# Mutating a minibinder against a Bacteroidota GP-PDE domain protein

The binder covered a loop-rich surface of a GP-PDE domain-containing protein from Bacteroidota, reaching onto neighbouring strands and helices. Charged and polar side chains lay there among patches of leucine, proline and aromatic residues.

Target, possibly one domain of the full protein: MKNKTLLLGVLSVFTFSISAKSNNFPADSLHRGVTAHRGNSIKYPENTLQAFQSGVDLGVDWVELDIYKSKDGKIVVLHDPTTKRVGDIDLTIANSTYEELKKVDIATDFRTRNGKTLAECPAEHMPLLEDAVKLIMKQKQTHLSIQPKADCVAEAIEIVRKLKAENMVGFNDGSLKYMSDVKRIAPRIPVFWDRLPTTNVDEDIKIAKEKGFETLVIHFKGITEETVQKVKSAGLYIGSWTVNDRETLEKLLKAGVERIYTDDPALLISIKNNSVK

Starting minibinder, 67 residues: MTSAEAEDKAMQIIRELAATGDNELMAKAVEEKISKLKNPALAEFVQAMLEWLKEQKGGTLFDHLSP

Folding the sequences together gives this model.
């Protein structure tokens, strides 16, 4: 007799409605909630294991991170294609081995900008995607949103599958090619399609339905109540990026935005807790 | 070509040129690339995207292209 987890895996192709009590992974929560942008990046250096763990400790719905492929084929975590902005050494990821990349202290910019000492903000290595996935797999509530900044979706999914983490990850990016690659390779992995404020929402809805993308995540300057209702009426989820101020966070929640990327997840959690009342 | 397909091509162009890590060099490289694009609609889209990115405050141009 197959266990309930295996049956839920099969039934997620049909419908999720039969399994509200099964495990701690309801489908609707996958498309909603607080997304800690590059981890709890207001408190810890962006895209570090410490920032990810801090997001988990806050109970965020998603930790978001960015990936590239190094010269020697490692899938590494960084936002920019170079270490210039965040690190103490300037390396181009695509031209460097991971052995070289991990020598960079990627906490350098954060420590300096926040007036911290090395004791208060220790040096940090560039993470591997593998290590971030292992961190997320130590618990079941917070999921990992993976943003491919380079052509490495297949390699990222291979890592996720090797670690048996397909039910704990989603992918976000603006690239139609990369998000289509996610759905082609692993159609049950959620896609959060990130859109610029100038995007054609009517066209986006058509494409998302054709490709099976579950969510449009529109830059906050492109969000209106009309846009939110149009996307939701089409049967898609709606999110916004990247929002850090109370006023805009409150406006987006009031407009019905469901997924929000923020550098300050504690603030967003506080706002959501107060607005439930 | 849909506007989403044009955006994807523009995003790849900008991502490739962002490896310089310098906003001025990156903007110059994008402007030079635009002058060589054969598709006028794509060139106009890349130009509009570049101009929008230049209007944003803080970070690199790349910081504003995606989350």
């Amino acid at each position: 007799m197959k266990n309930k987890t295996l049956l839920l895996g099969v039934l997620s192709v049909f419908t999720f409605s039969i399994s509200a009590k099964s495990n701690n992974f309801p489908a609707d929560s996958l498309h909603r909630g607080v997304t800690a942008h590059r981890g709890n990046s207001i408190k810890y250096p962006e895209n570090t294991l410490q920032a990810f763990q801090s997001g988990v400790d806050l109970g965020v719905d998603w930790v978001e991170l960015d990936i590239y492929k190094s010269k020697d084929g490692k899938i590494v975590v960084l936002h920019d294609p170079t270490t210039k902005r965040v690190g103490d050494i300037d390396l181009t990821i695509a031209n460097s081995t991971y052995e070289e990349l991990k020598k960079v202290d990627i906490a350098t910019d954060f420590r300096t900008r926040n007036g911290k000492t090395l004791a208060e903000c220790p040096a940090e290595h560039m993470p591997l995607l593998e290590d971030a996935v292992k961190l997320i797999m130590k618990q079941k509530q917070t999921h990992l949103s993976i943003q491919p900044k380079a052509d490495c979706v297949a390699e990222a999914i291979e890592i996720v599958r090797k670690l048996k983490a397909e039910n704990m990850v989603g992918f976000n990016d603006g690239s139609l090619k990369y998000m289509s690659d996610v759905k082609r390779i692993a159609p049950r992995i959620p896609v959060f399609w990130d859109r610029l404020p100038t995007t054609n929402v009517d066209e986006d809805i058509k494409i998302a339905k054709e490709k099976g993308f579950e969510t449009l995540v529109i830059h906050f300057k492109g969000i209106t109540e009309e846009t939110v209702q149009k996307v939701k009426s089409a049967g898609l989820y709606i999110g916004s990026w990247t929002v850090n101020d109370r006023e805009t966070l409150e406006k987006l929640l009031k407009a019905g935005v469901e997924r929000i990327y923020t550098d300050d997840p504690a603030l967003l959690i506080s706002i959501k807790n107060n607005s439930v009342k | 070509m849909t506007s989403a397909e044009a955006e994807d091509k523009a995003m790849q162009i900008i991502r490739e040129l962002a490896a310089t890590g310098d906003n001025e060099l990156m903007a110059k490289a994008v402007e030079e690339k635009i002058s060589k694009l054969k598709n006028p609609a794509l060139a106009e889209f890349v130009q509009a995207m570049l101009e929008w990115l230049k209007e944003q405050k803080g970070g690199t141009l790349f910081d504003h292209l995606s989350p």

Binder helix 1 ran along target residues D173 to Y178, helix 3 lay against target L196 and P197, and helix 4 sat beside the target's H79 loop. The binder's tail reached toward target Q147, W241 and Y261. Every complex described here was modelled, and every outcome was predicted rather than measured. Each variant was built on, and compared with, the best design so far, called the reference.

## M to I at position 11

Binder M11, in helix 1, rested against target G174 and S175. The mutation is best read as a predicted upgrade to binding, and it was carried forward. I11 kept only the G174 contact. Glycine leaves its backbone exposed, and a compact, less flexible side chain may have suited that surface.

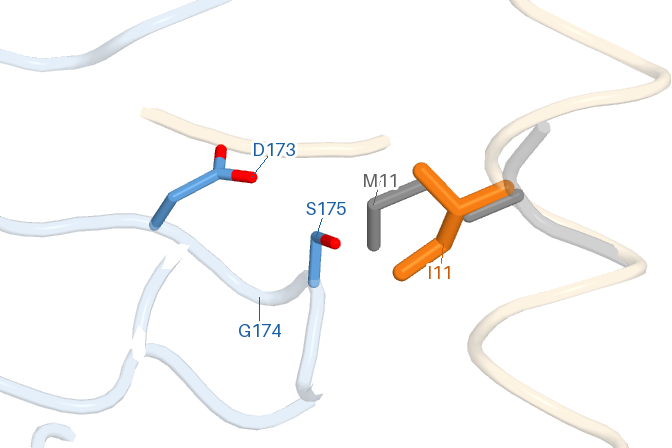
M to I at position 11, with the old side chain in gray, the new one in orange, and target D173, G174 and S175 in blue. Here and below, any dashes link polar atoms that lie close in one sampled model; the text goes by what most predictions agree on, which may be fewer bonds.

## D to S at position 8

Binder D8, in helix 1, hydrogen-bonded to target S175 and the backbone of L176 and K177. With serine, predicted binding ranked alongside the reference, which stayed unchanged. S8 kept those bonds, suggesting that they did not require a negative charge.

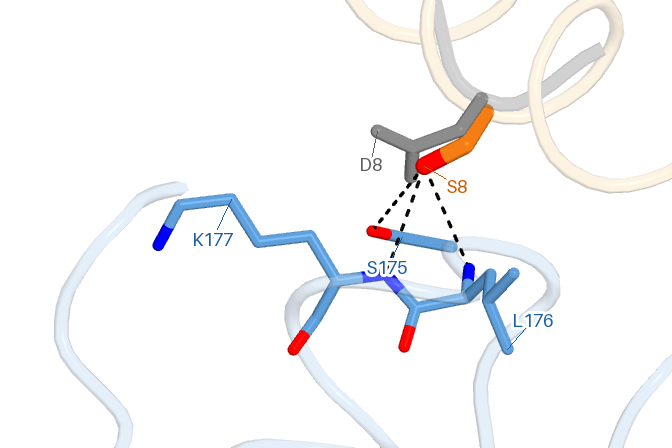
D to S at position 8, beside target S175, L176 and K177.

## E to K at position 7

Binder E7, in helix 1, formed a salt bridge with target R195. The call for lysine was that predicted binding fell sharply, so E7 stayed. K7 paired with target E203 instead, while binder S3, A4 and D8 lost interactions with target E203, W193 and S175, respectively. Reversing the charge beside an arginine probably unsettled this end of the helix.

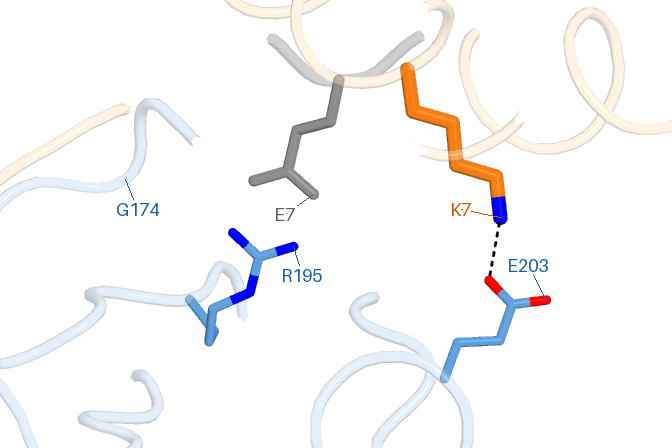
E to K at position 7, with target G174, R195 and E203.

## F to I at position 62

Binder F62, in helix 4, lay against target H79, D80 and P81. Isoleucine counted as an upgrade to modelled binding and entered the reference. I62 touched only H79. The smaller side chain may have fitted the loop more easily, although the contacts alone did not explain the gain.

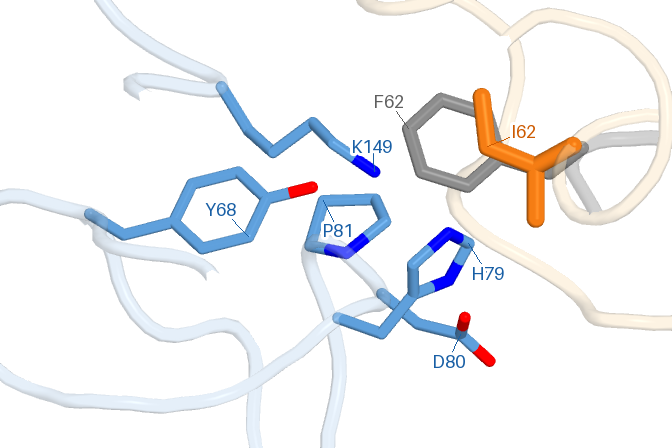
F to I at position 62, with target Y68, H79, D80, P81 and K149.

## W to F at position 52

Binder W52, in helix 3, leaned on target P197 and H219. With phenylalanine, the variant was expected to bind about as well as the reference, so tryptophan remained. F52 met both residues and target L196, suggesting that either aromatic side chain could cover this patch.

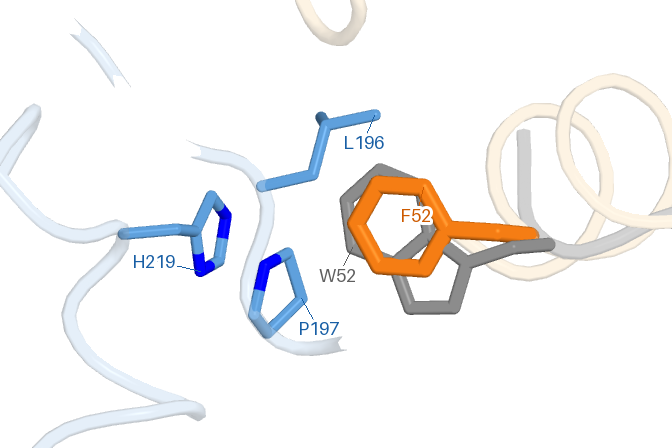
W to F at position 52, against target L196, P197 and H219.

## R to N at position 15

Binder R15, in helix 1, made a salt bridge with target D173 and lay against target K149 despite their like charges. The computed verdict on asparagine was a large drop in binding, and it was discarded. N15 only grazed target P81 and K149, and binder Q12 lost its bond to target Y178, though binder E7 gained contact with target L196. Arginine's reach to D173 apparently outweighed any repulsion from K149.

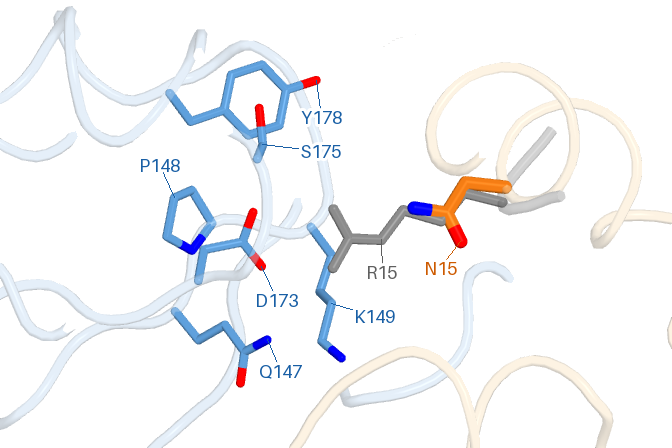
R to N at position 15, with target residues including K149, D173 and Y178.

## K to L at position 54

Binder K54, in helix 3, had no lasting contact with the target. Leucine amounted to a large upgrade in predicted binding, and this variant became the reference.

L54 did not engage the target either, but contacts changed elsewhere. Binder A19, F45 and W52 gained packing against target P81, T199 and L196, respectively. Binder I62 left target H79, and binder D63 lost a salt bridge with target R38. Leucine favors helices and may have altered the binder's internal packing, and with it the way the binder sat on the target.

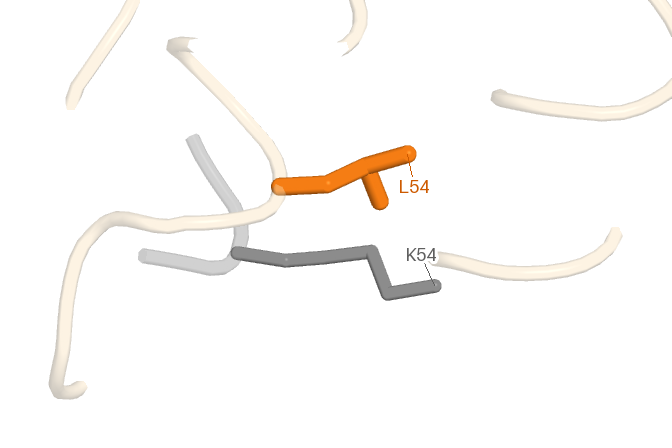
K to L at position 54, with no target residue near enough to draw.

## S to N at position 3

Binder S3, at the start of helix 1, hydrogen-bonded through its backbone to target E203. With asparagine, computed binding was level with the reference, which kept serine. N3 both bonded to and packed against E203, seemingly an even trade.

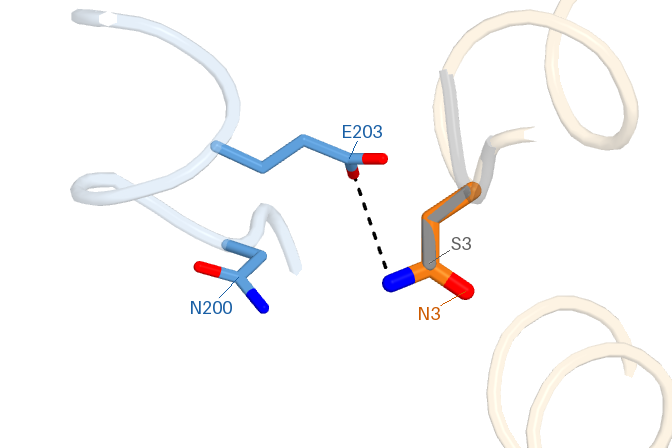
S to N at position 3, near target N200 and E203.

## P to A at position 67

The binder's terminal P67 nestled against target Q147, D194, W241 and Y261, with backbone bonds to target H79 and K149. The call for alanine was that predicted binding went far down, so proline stayed. A67 retained W241 and Y261, but its backbone bonded to target H37 instead. Packing on target P81, T198 and T199 disappeared elsewhere. The proline ring probably both filled this pocket and oriented the tail.

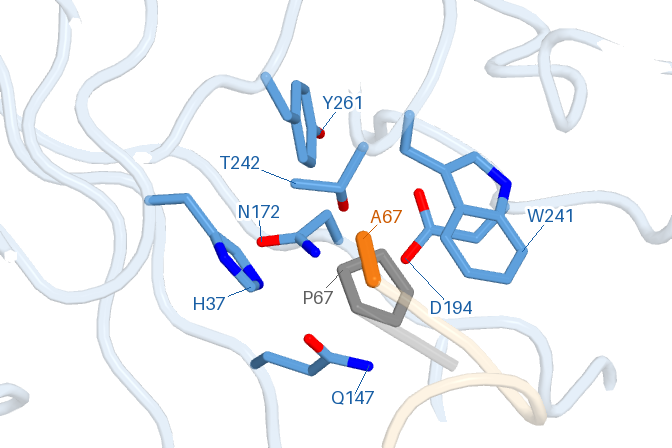
P to A at position 67, with target residues including H37, Q147, D194, W241 and Y261.

## D to N at position 8

Binder D8 still bonded to target S175 and the backbone of L176 and K177. Asparagine proved a neutral mutation for predicted binding and was not adopted. N8 preserved those bonds, as serine had, again pointing to hydrogen bonding as this position's job.

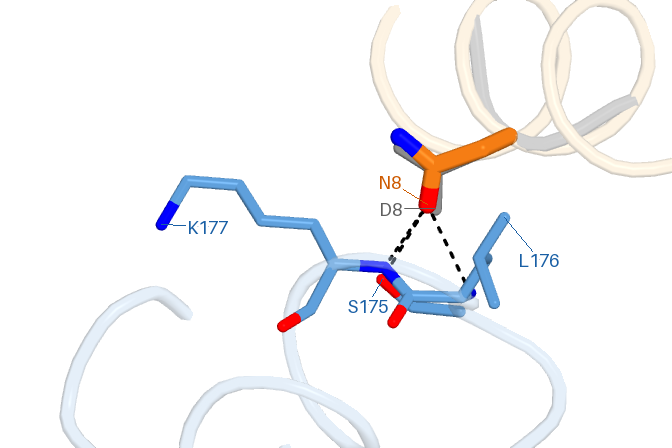
D to N at position 8, beside target S175, L176 and K177.

## I to Y at position 11

Binder I11 sat against target G174. With tyrosine, modelled binding ranked far below the reference, and isoleucine was retained. Y11 still touched G174, but binder A4, A18 and F45 lost their respective contacts with target W193, P81 and T199. The bulky ring may have wedged the surfaces apart, consistent with compact isoleucine also outranking methionine.

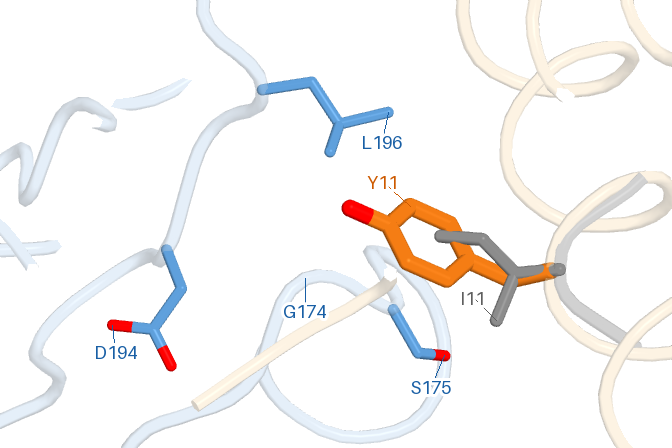
I to Y at position 11, with target G174, S175, D194 and L196.

## A to I at position 48

Binder A48, in helix 3, only brushed target T198. The prediction for isoleucine was that binding stayed flat, leaving the reference unchanged. I48 packed against T198, so there appeared to be room for a larger group but little reward for it.

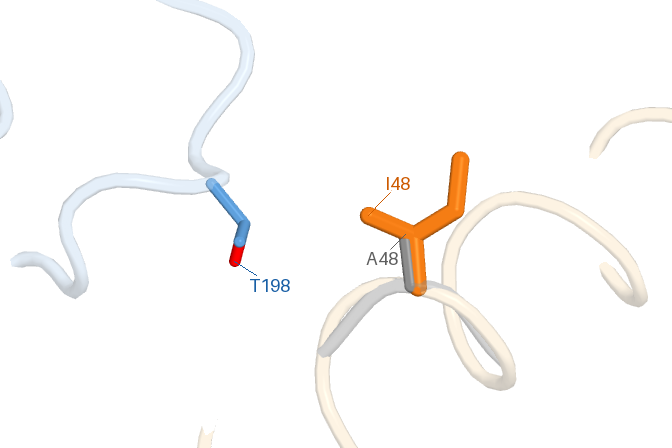
A to I at position 48, next to target T198.

## A to N at position 19

Binder A19, in helix 1, rested on target P81. Asparagine registered as a large downgrade to predicted binding and was dropped. N19 found no stable partner, and helix 3 lost contact with target T198 and T199, despite new helix 1 packing on target K177 and Y178. A larger, polar amide probably could not take the methyl group's place against the proline ring.

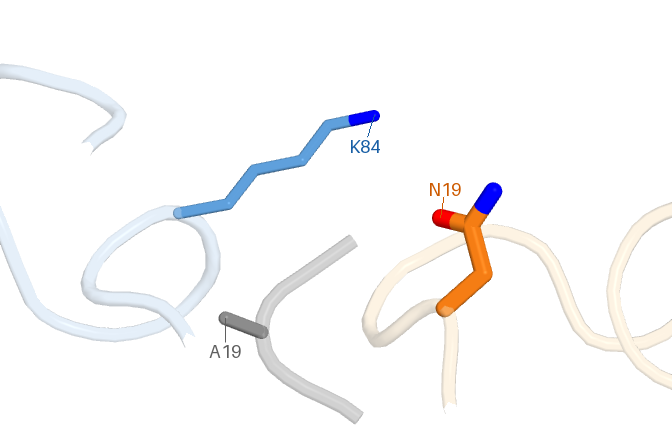
A to N at position 19, with the old binder overlaid on the new pose and target K84 drawn.

## S to G at position 66

Binder S66, in the tail, hydrogen-bonded to target Q147 and K149. With glycine, expected binding fell far below that of the reference, which stood. G66 made only glancing contact with target H79 and W241, and packing on target P81, T198 and T199 was lost elsewhere. Removing the hydroxyl while adding backbone freedom likely loosened the tail.

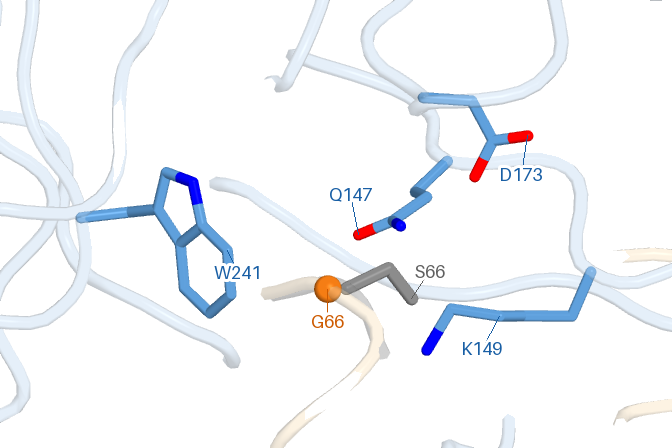
S to G at position 66, with target Q147, K149, D173 and W241.

## L to M at position 53

Binder L53, in helix 3, lightly touched target L196. The call for methionine was essentially unchanged predicted binding, and leucine stayed. M53 touched L196 just as lightly. Binder S66 lost its bond to target K149, hinting that this bond alone did not account for the glycine result.

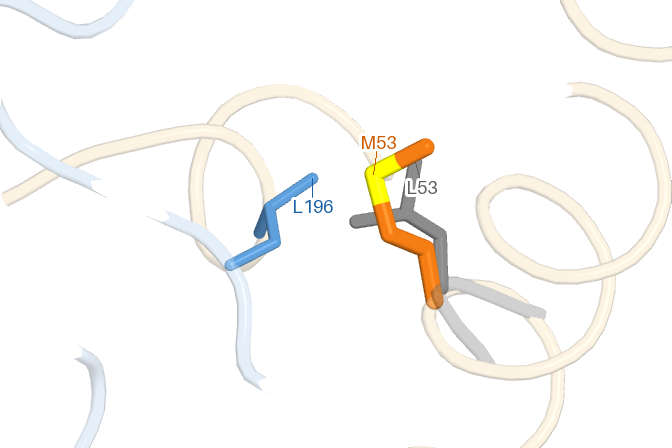
L to M at position 53, near target L196.

## Q to S at position 12

Binder Q12, in helix 1, hydrogen-bonded to target S175 and Y178. Serine represented a steep downgrade to computed binding and was not kept. S12 held no consistent contact, probably because it was too short to span the gap. The binder also lost packing on target P81, T198 and T199, while gaining contacts with target H37, R38 and H79.

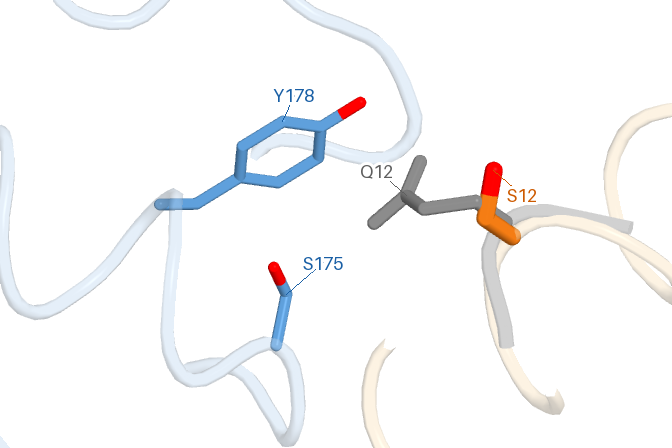
Q to S at position 12, with target S175 and Y178.

## L to K at position 65

Binder L65, in helix 4, made slight contact with target L196 and W241. With lysine, the variant ranked far below the reference in predicted binding and was set aside. K65 formed a backbone bond to target T242, and binder H64 met target R38 and R85, but packing on target S175, P81 and T199 was lost. Replacing a hydrophobic side chain with a charged one may have repositioned helix 4.

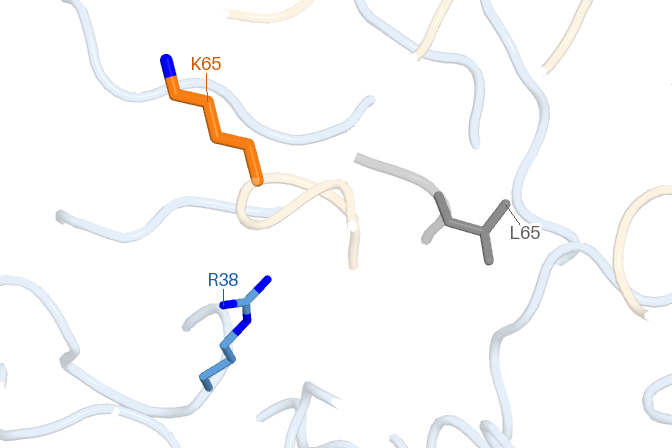
L to K at position 65, with the old binder overlaid on the new pose and target R38 drawn.

## The resulting design and the target's preferences

The best design combined M to I at position 11, F to I at position 62 and K to L at position 54. Its predicted binding was far better than that of the starting design, and its interface was modelled with confidence.

Final minibinder: MTSAEAEDKAIQIIRELAATGDNELMAKAVEEKISKLKNPALAEFVQAMLEWLLEQKGGTLIDHLSP

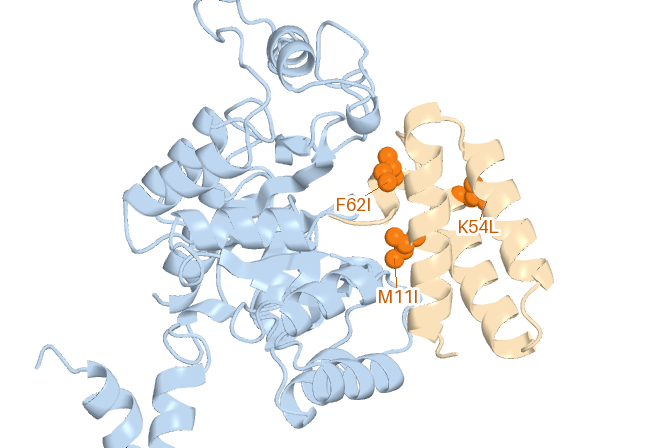
The whole final complex, with the target in pale blue, the binder in pale orange and the mutated side chains as orange spheres.

The predictions favored long, charged or polar side chains along binder helix 1: E7 for target R195, Q12 for target S175 and Y178, and R15 for target D173. Alongside them, they favored compact nonpolar residues, with I11 over target G174 and A19 against target P81. In the tail, they favored the S66 hydroxyl near target Q147 and the P67 ring against target W241 and Y261.

Other binder positions were more forgiving. Position 8 accepted aspartate, serine or asparagine, position 52 accepted either aromatic residue tried, and the mutations at 3, 48 and 53 made little predicted difference. Leucine at 54 and isoleucine at 62 were preferred even though neither held a steady target contact in the final model.

The predictions argued against reversing the charge at binder position 7, shortening 12 or 15, placing a bulky ring at 11 or an amide at 19, putting lysine at 65, and trimming the tail's side chains. Several of these mutations restored the salt bridge from binder D63 to target R38 while separating binder F45 from target T199. A new salt bridge was therefore no sign of progress by itself, and the predictions favored keeping the binder seated across target P81 and the L196 to T199 loop.